# Editing a Two-Helix Minibinder Against a Comamonas S24 Peptidase-Family Protein

The target is a Peptidase S24/S26 domain-containing protein from Comamonas; its family includes the self-cleaving repressor LexA. The site poses a mixed chemical problem. Acidic residues (E131, E158, D160, E173, E207) lie close to greasy ones (F95, I106, L134, F210, L212), so a binder has to satisfy charge and bury oil at the same time. The starting design is a 63-residue minibinder: an arginine-rich helix 1, a short serine-rich loop and a helix 2 with many leucines.

Every structure and every verdict on binding below is computed; nothing has been measured.

Target sequence: MHPVTERIHQAVATLTGKSSVGPTDVSQFLGLANSQTAKNWESRGPSSEGLVAAAERGISMRWLRSGEGSMFSGPPQAIDLDNNPDYPAVRRVKFKLSAGASGYGIEYLDEEAQPIVFRKDWFSANGYRAEKLLAVRIANGSMEPGLYDGDIVVVNTEQDQPKDGAVFAANYEGEMVIKRLQRDAGEWWLCSDNPDQRRYPRKVCHEGVFLLGQIVYKQSSHI

Starting binder sequence: MSPEERTLRRIRRRRRRDYRRLRRRFRRSGSSSSSYLEELLAFLFRANRRLQRARRRFRRARS

Modelled complex:
């Protein structure tokens, strides 16, 4: 079958809700005088009048001729993000201290926070798996000027090995923190980027410190 | 090193070893995405609870 005629069949099938169409369906949809005209297109390709009729009904001329672009000439459809495999979601968690507890607690999932989605390509280009990533809201100024209160960061839990100069989410003796990891004097240190050392002193990574994962992305409204 | 410090270090080392085993298990097997993060976060939360109880006990003994 001629490639352009195949694309007309595909478009008419889509627009009429059928799995496949024949010359009768095509001629009826396009308003042709009889189905023999649509039948002849199977070997010859569509006439100029056929292409115009298809275009008048919202089928893209560029797509018909080349297969490139959208099948339809109308505005782009809104993307439905719910359970869309082309836009995998990263779950959000809260790292917060529970009132009345000894200052230690994690809410595992923040079910009321909307997830963060990315195009599928972002995951594959970086070697990320969406189910291994966490999104966390920054809640203080310890990492200013790079990270501000309210920024959202993405933690890759697969990158859990220490790396000098990289930012990590870590559990420091029960407290979940986001700090820069630095190698100094034979030890690993959790360091704040904020220069106020009285408020944000560095802390050594002893055996009671667990790295959750490296920060690999941020969203910030602070410019 | 004090007896308390030796005890805390032993507890920390055991939990660090257990954490490494957990991470190796996740790397080798495809955990279901619905349970992987929950298990990881629950481990981190539980792993520090024993340490905090020991620290409170030693603080009371010194005061």
């Amino acid at each position: 079958m001629h490639p352009v005629t195949e694309r007309i069949h595909q478009a008419v099938a889509t627009l009429t809700g059928k799995s496949s169409v024949g010359p009768t369906d095509v001629s009826q949809f396009l308003g042709l005088a009889n189905s023999q005209t649509a039948k002849n297109w199977e070997s010859r390709g569509p006439s100029s009048e056929g292409l115009v009729a298809a275009a008048e009904r919202g089928i893209s001329m560029r797509w018909l001729r080349s297969g490139e672009g959208s099948m339809f000439s109308g505005p782009p459809q809104a993307i439905d993000l719910d359970n869309n495999p082309d836009y995998p979601a990263v779950r959000r968690v809260k790292f917060k201290l529970s009132a009345g507890a000894s200052g230690y607690g994690i809410e595992y999932l923040d079910e009321e926070a909307q997830p963060i989605v990315f195009r599928k390509d972002w995951f594959s280009a970086n070697g990320y798996r969406a189910e291994k990533l966490l999104a966390v809201r920054i809640a203080n100024g310890s990492m200013e000027p790079g990270l501000y209160d309210g920024d959202i960061v993405v933690v890759n839990t697969e990158q859990d090995q220490p790396k000098d100069g990289a930012v990590f989410a870590a559990n420091y003796e029960g407290e979940m923190v986001i700090k820069r990891l630095q190698r100094d004097a034979g030890e690993w240190w959790l360091c704040s980027d904020n220069p106020d050392q009285r408020r944000y002193p560095r802390k050594v990574c002893h055996e009671g410190v667990f790295l959750l994962g490296q920060i690999v992305y941020k969203q910030s409204s602070h410019i | 090193m004090s007896p308390e410090e030796r005890t805390l270090r032993r507890i920390r080392r055991r939990r660090r070893r257990d954490y490494r085993r957990l991470r190796r298990r996740f790397r080798r097997s495809g955990s279901s995405s619905s349970s992987y993060l929950e298990e990881l976060l629950a481990f981190l939360f539980r792993a520090n609870r024993r340490l905090q109880r020991a620290r409170r006990r030693f603080r009371r003994a010194r005061s």

Each mutant is compared with the incumbent, the best design so far. The starting design is the first incumbent.

## L44E

Problem: L44 sits in helix 2 of the binder. What happens when this greasy side chain becomes a charged one?

Solution: The mutant is a poorer predicted binder, so the incumbent stays. L44 packs against the target's N171 and F210, while E44 has no reliably modelled position. A likely reason is that a negative charge is a poor partner for the aromatic F210.

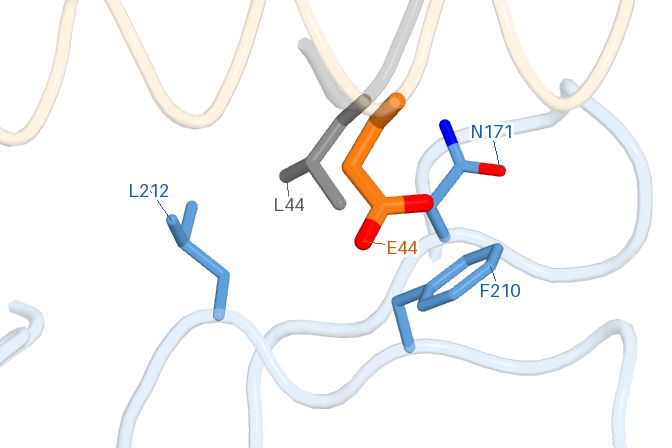
Close-up of L44E laid onto the earlier design's pose, with the old side chain gray, the new one orange and target residues N171, F210 and L212 blue. Throughout, dashed lines are the polar contacts of just the one model drawn; only those that persist from model to model count as bonds in the text.

## R16N

Problem: R16 lies in the middle of helix 1. Can a shorter, uncharged side chain serve in its place?

Solution: This mutant is a better predicted binder and becomes the incumbent. R16 only packs against the target's E207; N16 hydrogen-bonds to the backbone of E207 and packs on F210. The pose shifts too. R12 and R15 now engage E207, while R13 loses its salt bridge there and Y36 its contacts with K132 and T157. The extra polar contacts around E207 may account for the gain.

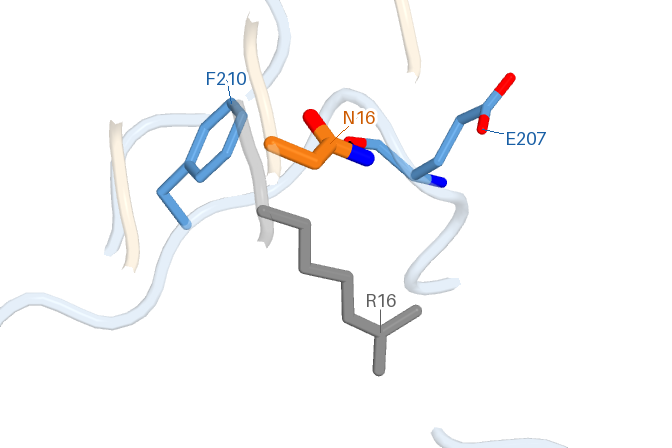
Close-up of R16N with target residues E207 and F210.

## S29G

Problem: S29 belongs to the loop between the helices. Does trimming it to glycine matter?

Solution: It does: the mutant is a poorer predicted binder and is set aside. The backbone of S29 hydrogen-bonds to the target's K132, and G29 keeps no steady contact. Nearby, S33 loses a hydrogen bond to T157, Y36 its packing on L212, and L37 its packing on F95. Glycine is more flexible than serine, which may loosen the loop.

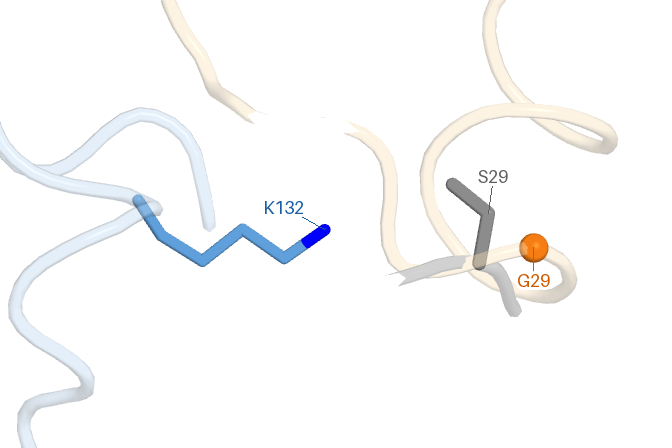
Close-up of S29G with target residue K132.

## R28S and N48K

Problem: R28 ends helix 1 and N48 sits in helix 2. One edit removes a positive charge and the other adds one. What is the net effect?

Solution: The double mutant is a better predicted binder and takes over as the incumbent. Position 28 has no steady target contact before or after. N48 has none either, but K48 hydrogen-bonds to the backbone of the target's E173. That new contact is a plausible source of the gain, though the edits are not tested apart.

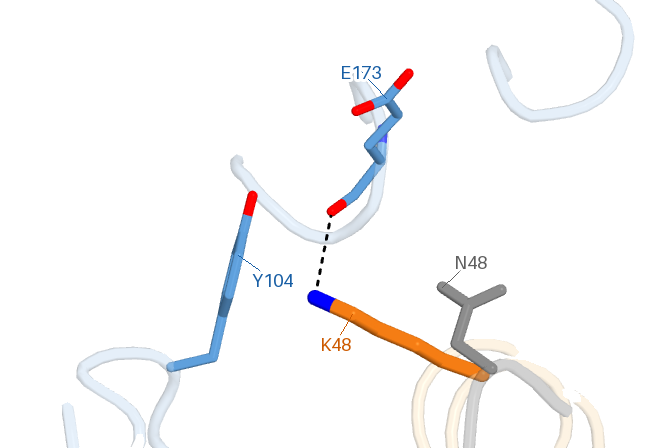
Close-up of N48K with target residues Y104 and E173.

## R27M and A47E

Problem: R27 is near the end of helix 1, and A47 is in helix 2. Can the binder afford to swap an arginine for methionine while gaining a glutamate elsewhere?

Solution: Yes, the pair makes a better predicted binder, and it is carried forward. R27 gives up a salt bridge with the target's D160 and a hydrogen bond to the backbone of E158. M27 packs on E158, and its backbone hydrogen-bonds to R129. Position 47 touches nothing steadily in either design, while R15 gains a salt bridge with E207. These contacts do not clearly explain the improvement, nor which edit brings it.

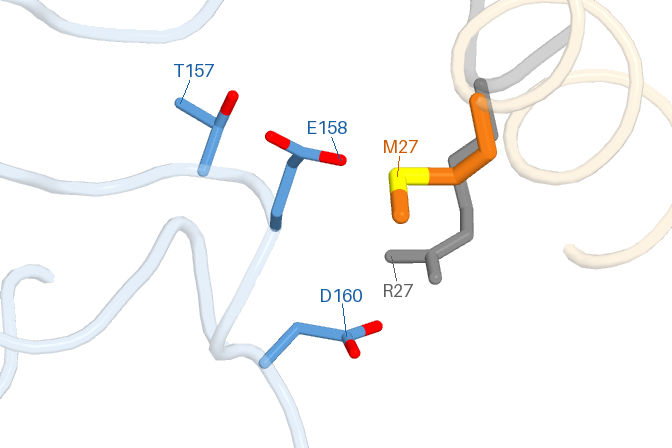
Close-up of R27M with target residues T157, E158 and D160.

## N16R

Problem: Position 16 now holds asparagine. What if arginine returns, with the rest of the incumbent unchanged?

Solution: The mutant is a far poorer predicted binder, so N16 stays. N16 has only a slight contact with F210, and R16 has only a slight one with E207. As the pose shifts, R12 and R15 lose their salt bridges with E207, and R15 also loses its hydrogen bond to that residue's backbone. Y19 gains a hydrogen bond to the backbone of L211. The weakened hold on acidic E207 probably outweighs that gain.

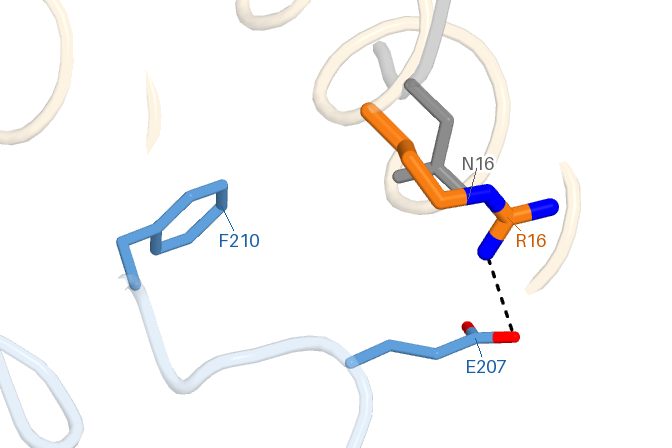
Close-up of N16R with target residues E207 and F210.

## L37Y and A42P

Problem: Both positions are in helix 2. How does the helix take a bulkier aromatic at 37 and a proline at 42?

Solution: Badly: this is a far poorer predicted binder, and the incumbent holds. L37 packs on the target's L212, and A42 has no steady contact; neither replacement has a reliable modelled position. Proline tends to disrupt the middle of a helix, which may contribute, but the pair cannot show which edit does the harm.

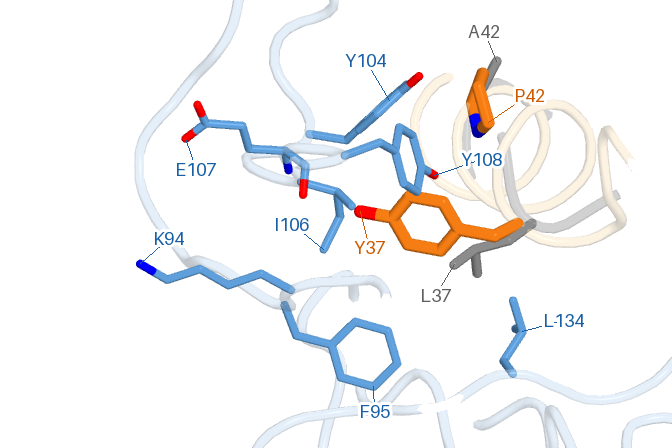
Close-up of L37Y and A42P laid onto the earlier design's pose, with target residues K94, F95, Y104, I106, E107, Y108 and L134.

## F45W and K48S

Problem: In helix 2, F45 grows into a larger aromatic while K48 shrinks to serine. Does the exchange pay?

Solution: The mutant is a far poorer predicted binder and is dropped. F45 packs on the target's G103 and Y104, whereas W45 packs on I106. K48 loses its hydrogen bond to the backbone of E173, leaving S48 with only glancing contacts. R12 and R15 also let go of E207. Serine is too short to replace lysine's reach, one possible factor among several.

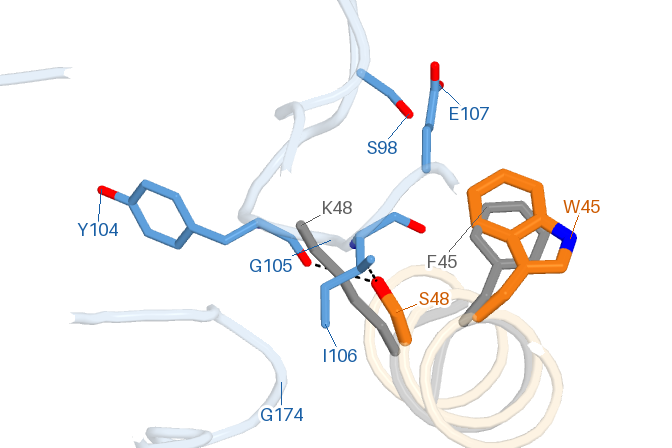
Close-up of F45W and K48S, with the old binder laid onto the new pose and target residues S98, Y104, G105, I106, E107 and G174.

## R23N and L37Y

Problem: R23 is in helix 1 and L37 in helix 2. Can asparagine and tyrosine stand in for them?

Solution: Together they give a far poorer predicted binder, and the incumbent remains. R23 packs on the target's D160 and forms a salt bridge with it, while L37 packs on L212. Neither new side chain is placed with confidence. Asparagine has no charge to offer D160, which is a likely cost, though L37Y may share the blame.

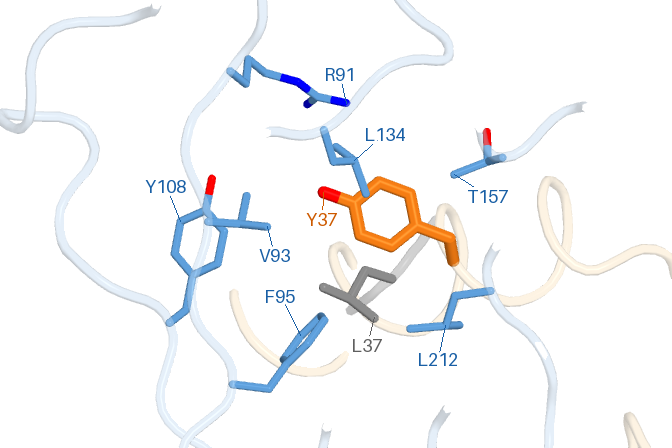
Close-up of L37Y with target residues R91, V93, F95, Y108, L134, T157 and L212.

## F26Q and G30N

Problem: F26 is near the end of helix 1, and G30 is in the loop. Would polar side chains work at both?

Solution: No, the mutant is a far poorer predicted binder and goes no further. F26 packs on the target's K132 and T157, and its backbone hydrogen-bonds to K132; Q26 makes only faint contact with either. G30's slight touch on E131 and K132 disappears. The pose shifts, and R12 trades its salt bridge with E207 for one with E173, while R15 loses its polar contacts with E207. Losing the aromatic ring's packing is a plausible cause.

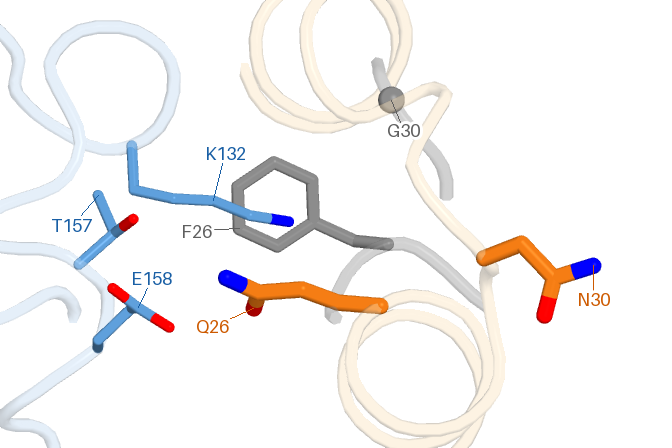
Close-up of F26Q and G30N with target residues K132, T157 and E158.

## R15S and S31G

Problem: R15 sits in helix 1 and S31 in the loop. What is left when both side chains are cut back?

Solution: A far poorer predicted binder, modelled in a different pose; the incumbent is kept. R15 forms a salt bridge with the target's E207, hydrogen-bonds to its backbone and packs on F210, but S15 only grazes F210. The hydrogen bond from S31's backbone to K132 also goes. Serine lacks the charge to pair with E207, a likely part of the loss.

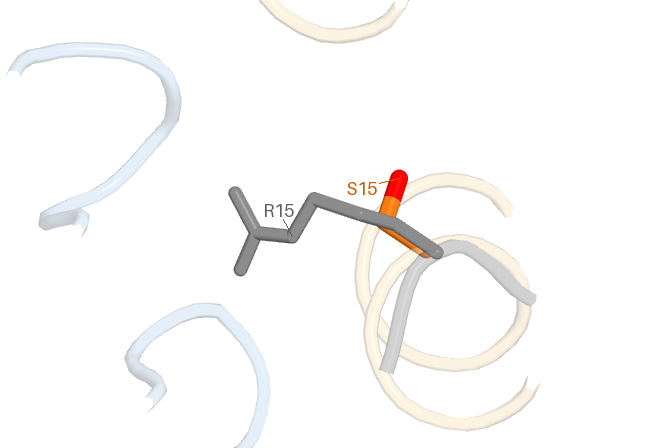
Close-up of R15S with the old binder laid onto the new pose.

## Y19F and L41M

Problem: Y19 in helix 1 loses its hydroxyl, and L41 in helix 2 becomes methionine. Do such conservative edits register?

Solution: Hardly: the mutant is about as good a predicted binder, and the incumbent is retained. F19 packs on the target's F210 just as Y19 does. M41 keeps the packing on M176 but not on Y104 and I106. N16 gains contacts with E207's backbone and F210, while R15 loses its salt bridge with E207. Similar greasy character at both positions may explain the small effect.

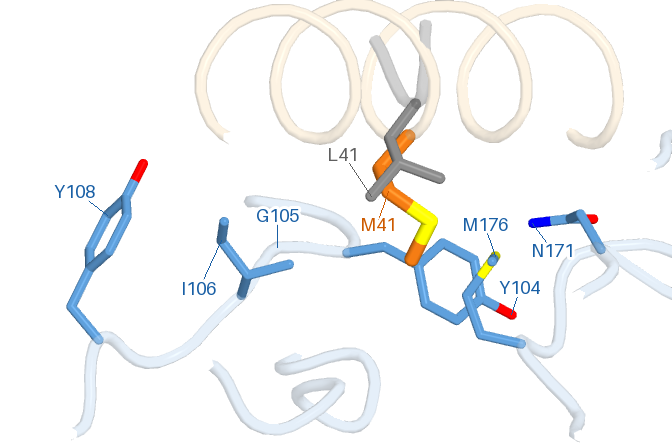
Close-up of L41M with target residues Y104, G105, I106, Y108, N171 and M176.

## S33L

Problem: S33 stands at the start of helix 2. Would a larger, greasy side chain there find more to hold?

Solution: The mutant is a far poorer predicted binder and is not adopted. S33 forms a backbone-to-backbone hydrogen bond with the target's E131, and its side chain bonds to the backbone of E131 and K132 and to T157. L33 packs on K132, L133, L134 and T157, but those hydrogen bonds vanish. Leucine's side chain cannot form them, so its added packing probably does not compensate.

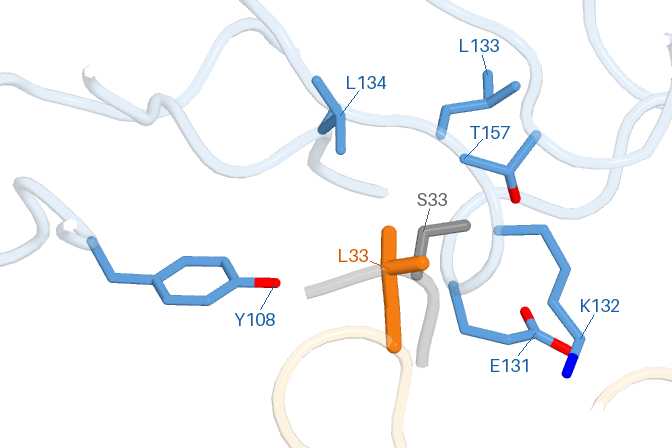
Close-up of S33L with target residues Y108, E131, K132, L133, L134 and T157.

## R15T and L41F

Problem: Helix 1 loses the charge at 15, and helix 2 gains an aromatic at 41. Can one edit make up for the other?

Solution: Not here: the mutant is a far poorer predicted binder, and the incumbent stands. T15 still packs on the target's F210 but drops both polar contacts with E207. F41 leaves Y104 and M176 for F95 and Y108, keeping I106. R12 moves its salt bridge from E207 to E173. Threonine's missing charge is a likely weakness, although F41 is not cleared.

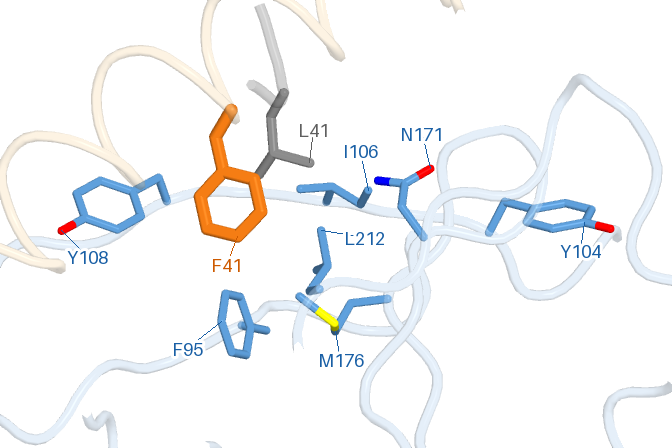
Close-up of L41F with target residues F95, Y104, I106, Y108, N171, M176 and L212.

## R12E and S29Q

Problem: R12 in helix 1 has its charge reversed, and S29 in the loop becomes longer. How does the interface respond?

Solution: The result is a far poorer predicted binder, so neither edit is kept. R12 packs on the target's E207 and forms a salt bridge with it; S29's backbone hydrogen-bonds to K132. Neither replacement has a trustworthy modelled position. Glutamate would repel E207 rather than attract it, probably a large part of the trouble.

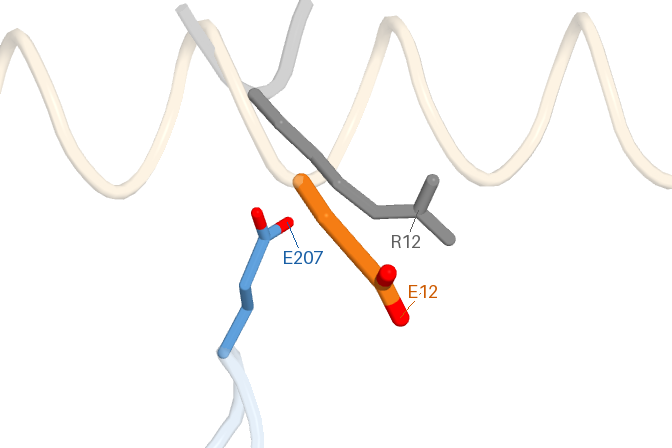
Close-up of R12E with target residue E207.

## F26W and Y36L

Problem: F26 in helix 1 becomes a larger aromatic, and Y36 in helix 2 becomes leucine. Is either swap close enough?

Solution: The pair is a poorer predicted binder, and the incumbent survives. W26 keeps F26's contacts with the target's K132 and T157 and adds a hydrogen bond to T157. L36, however, loses Y36's packing on L212. The pose shifts, and R12 and R15 lose their polar contacts with E207, though R9 gains a salt bridge there. Those losses may outweigh what W26 adds.

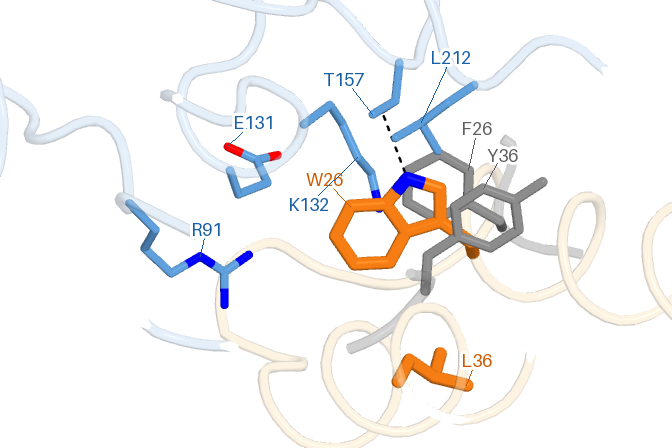
Close-up of F26W and Y36L with target residues R91, E131, K132, T157 and L212.

## N16R and S32D

Problem: Arginine comes back at position 16 in helix 1, this time with an aspartate at loop position 32. Does the company change the result?

Solution: It does: the mutant is a better predicted binder and becomes the incumbent. R16 now hydrogen-bonds to the backbone of the target's E207 and V209 and packs on F210, where N16 only brushes F210. D32 packs on E131, which S32 barely reaches. Y19 gains a hydrogen bond to the backbone of L211, while R15 loses its salt bridge with E207. R16's firmer contacts may drive the gain, but S32D is never tested alone, and why it helps is unclear.

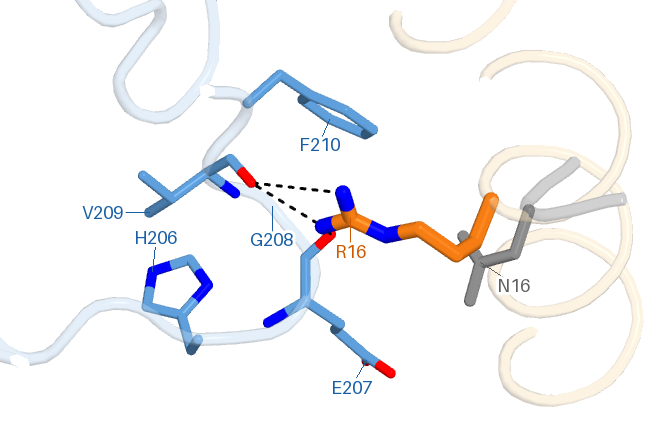
Close-up of N16R with target residues H206, E207, G208, V209 and F210.

## The Overall Best

The overall best is this N16R and S32D mutant, a far better predicted binder than the starting design. It differs from the start by R27M, R28S, S32D, A47E and N48K; position 16 is arginine again.

Final binder sequence: MSPEERTLRRIRRRRRRDYRRLRRRFMSSGSDSSSYLEELLAFLFREKRRLQRARRRFRRARS

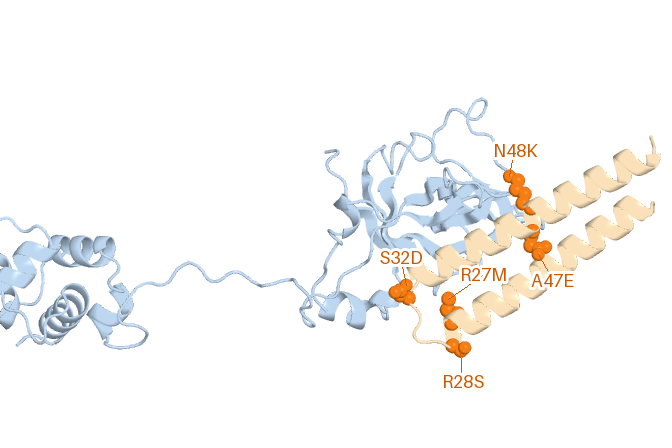
The whole final complex, with the target pale blue, the binder pale orange and the side chains that differ from the start shown as orange spheres.

## What This Target Wants From a Binder

The predictions favor a helix 1 that meets the acidic patch with arginine. R12 and R15 face E207, and R23 faces D160; every mutant that replaces one of them is far poorer, though always alongside a second edit. More charge is not automatically better, since R27M comes with a gain. Position 16 depends on context: arginine fails alone in a later incumbent yet succeeds beside D32.

Around K132, the predictions favor a small polar residue at 33, where leucine alone does clear harm, and serine rather than glycine at 29. An aromatic suits position 26: glutamine and tryptophan both appear in losing pairs, the tryptophan pair losing by less.

Helix 2 should bring grease. Leucine is favored at 44 over glutamate, and at 37 over tyrosine, which loses in two different pairs. Position 41 tolerates methionine, and position 19 in helix 1 accepts tyrosine or phenylalanine. Lysine at 48 looks useful near E173, but it is only ever tested with a partner.

The edits to avoid are acidic side chains facing E207 or F210, the loss of arginine at 12, 15 or 23, and the exchange of S33's hydrogen bonds for bulk.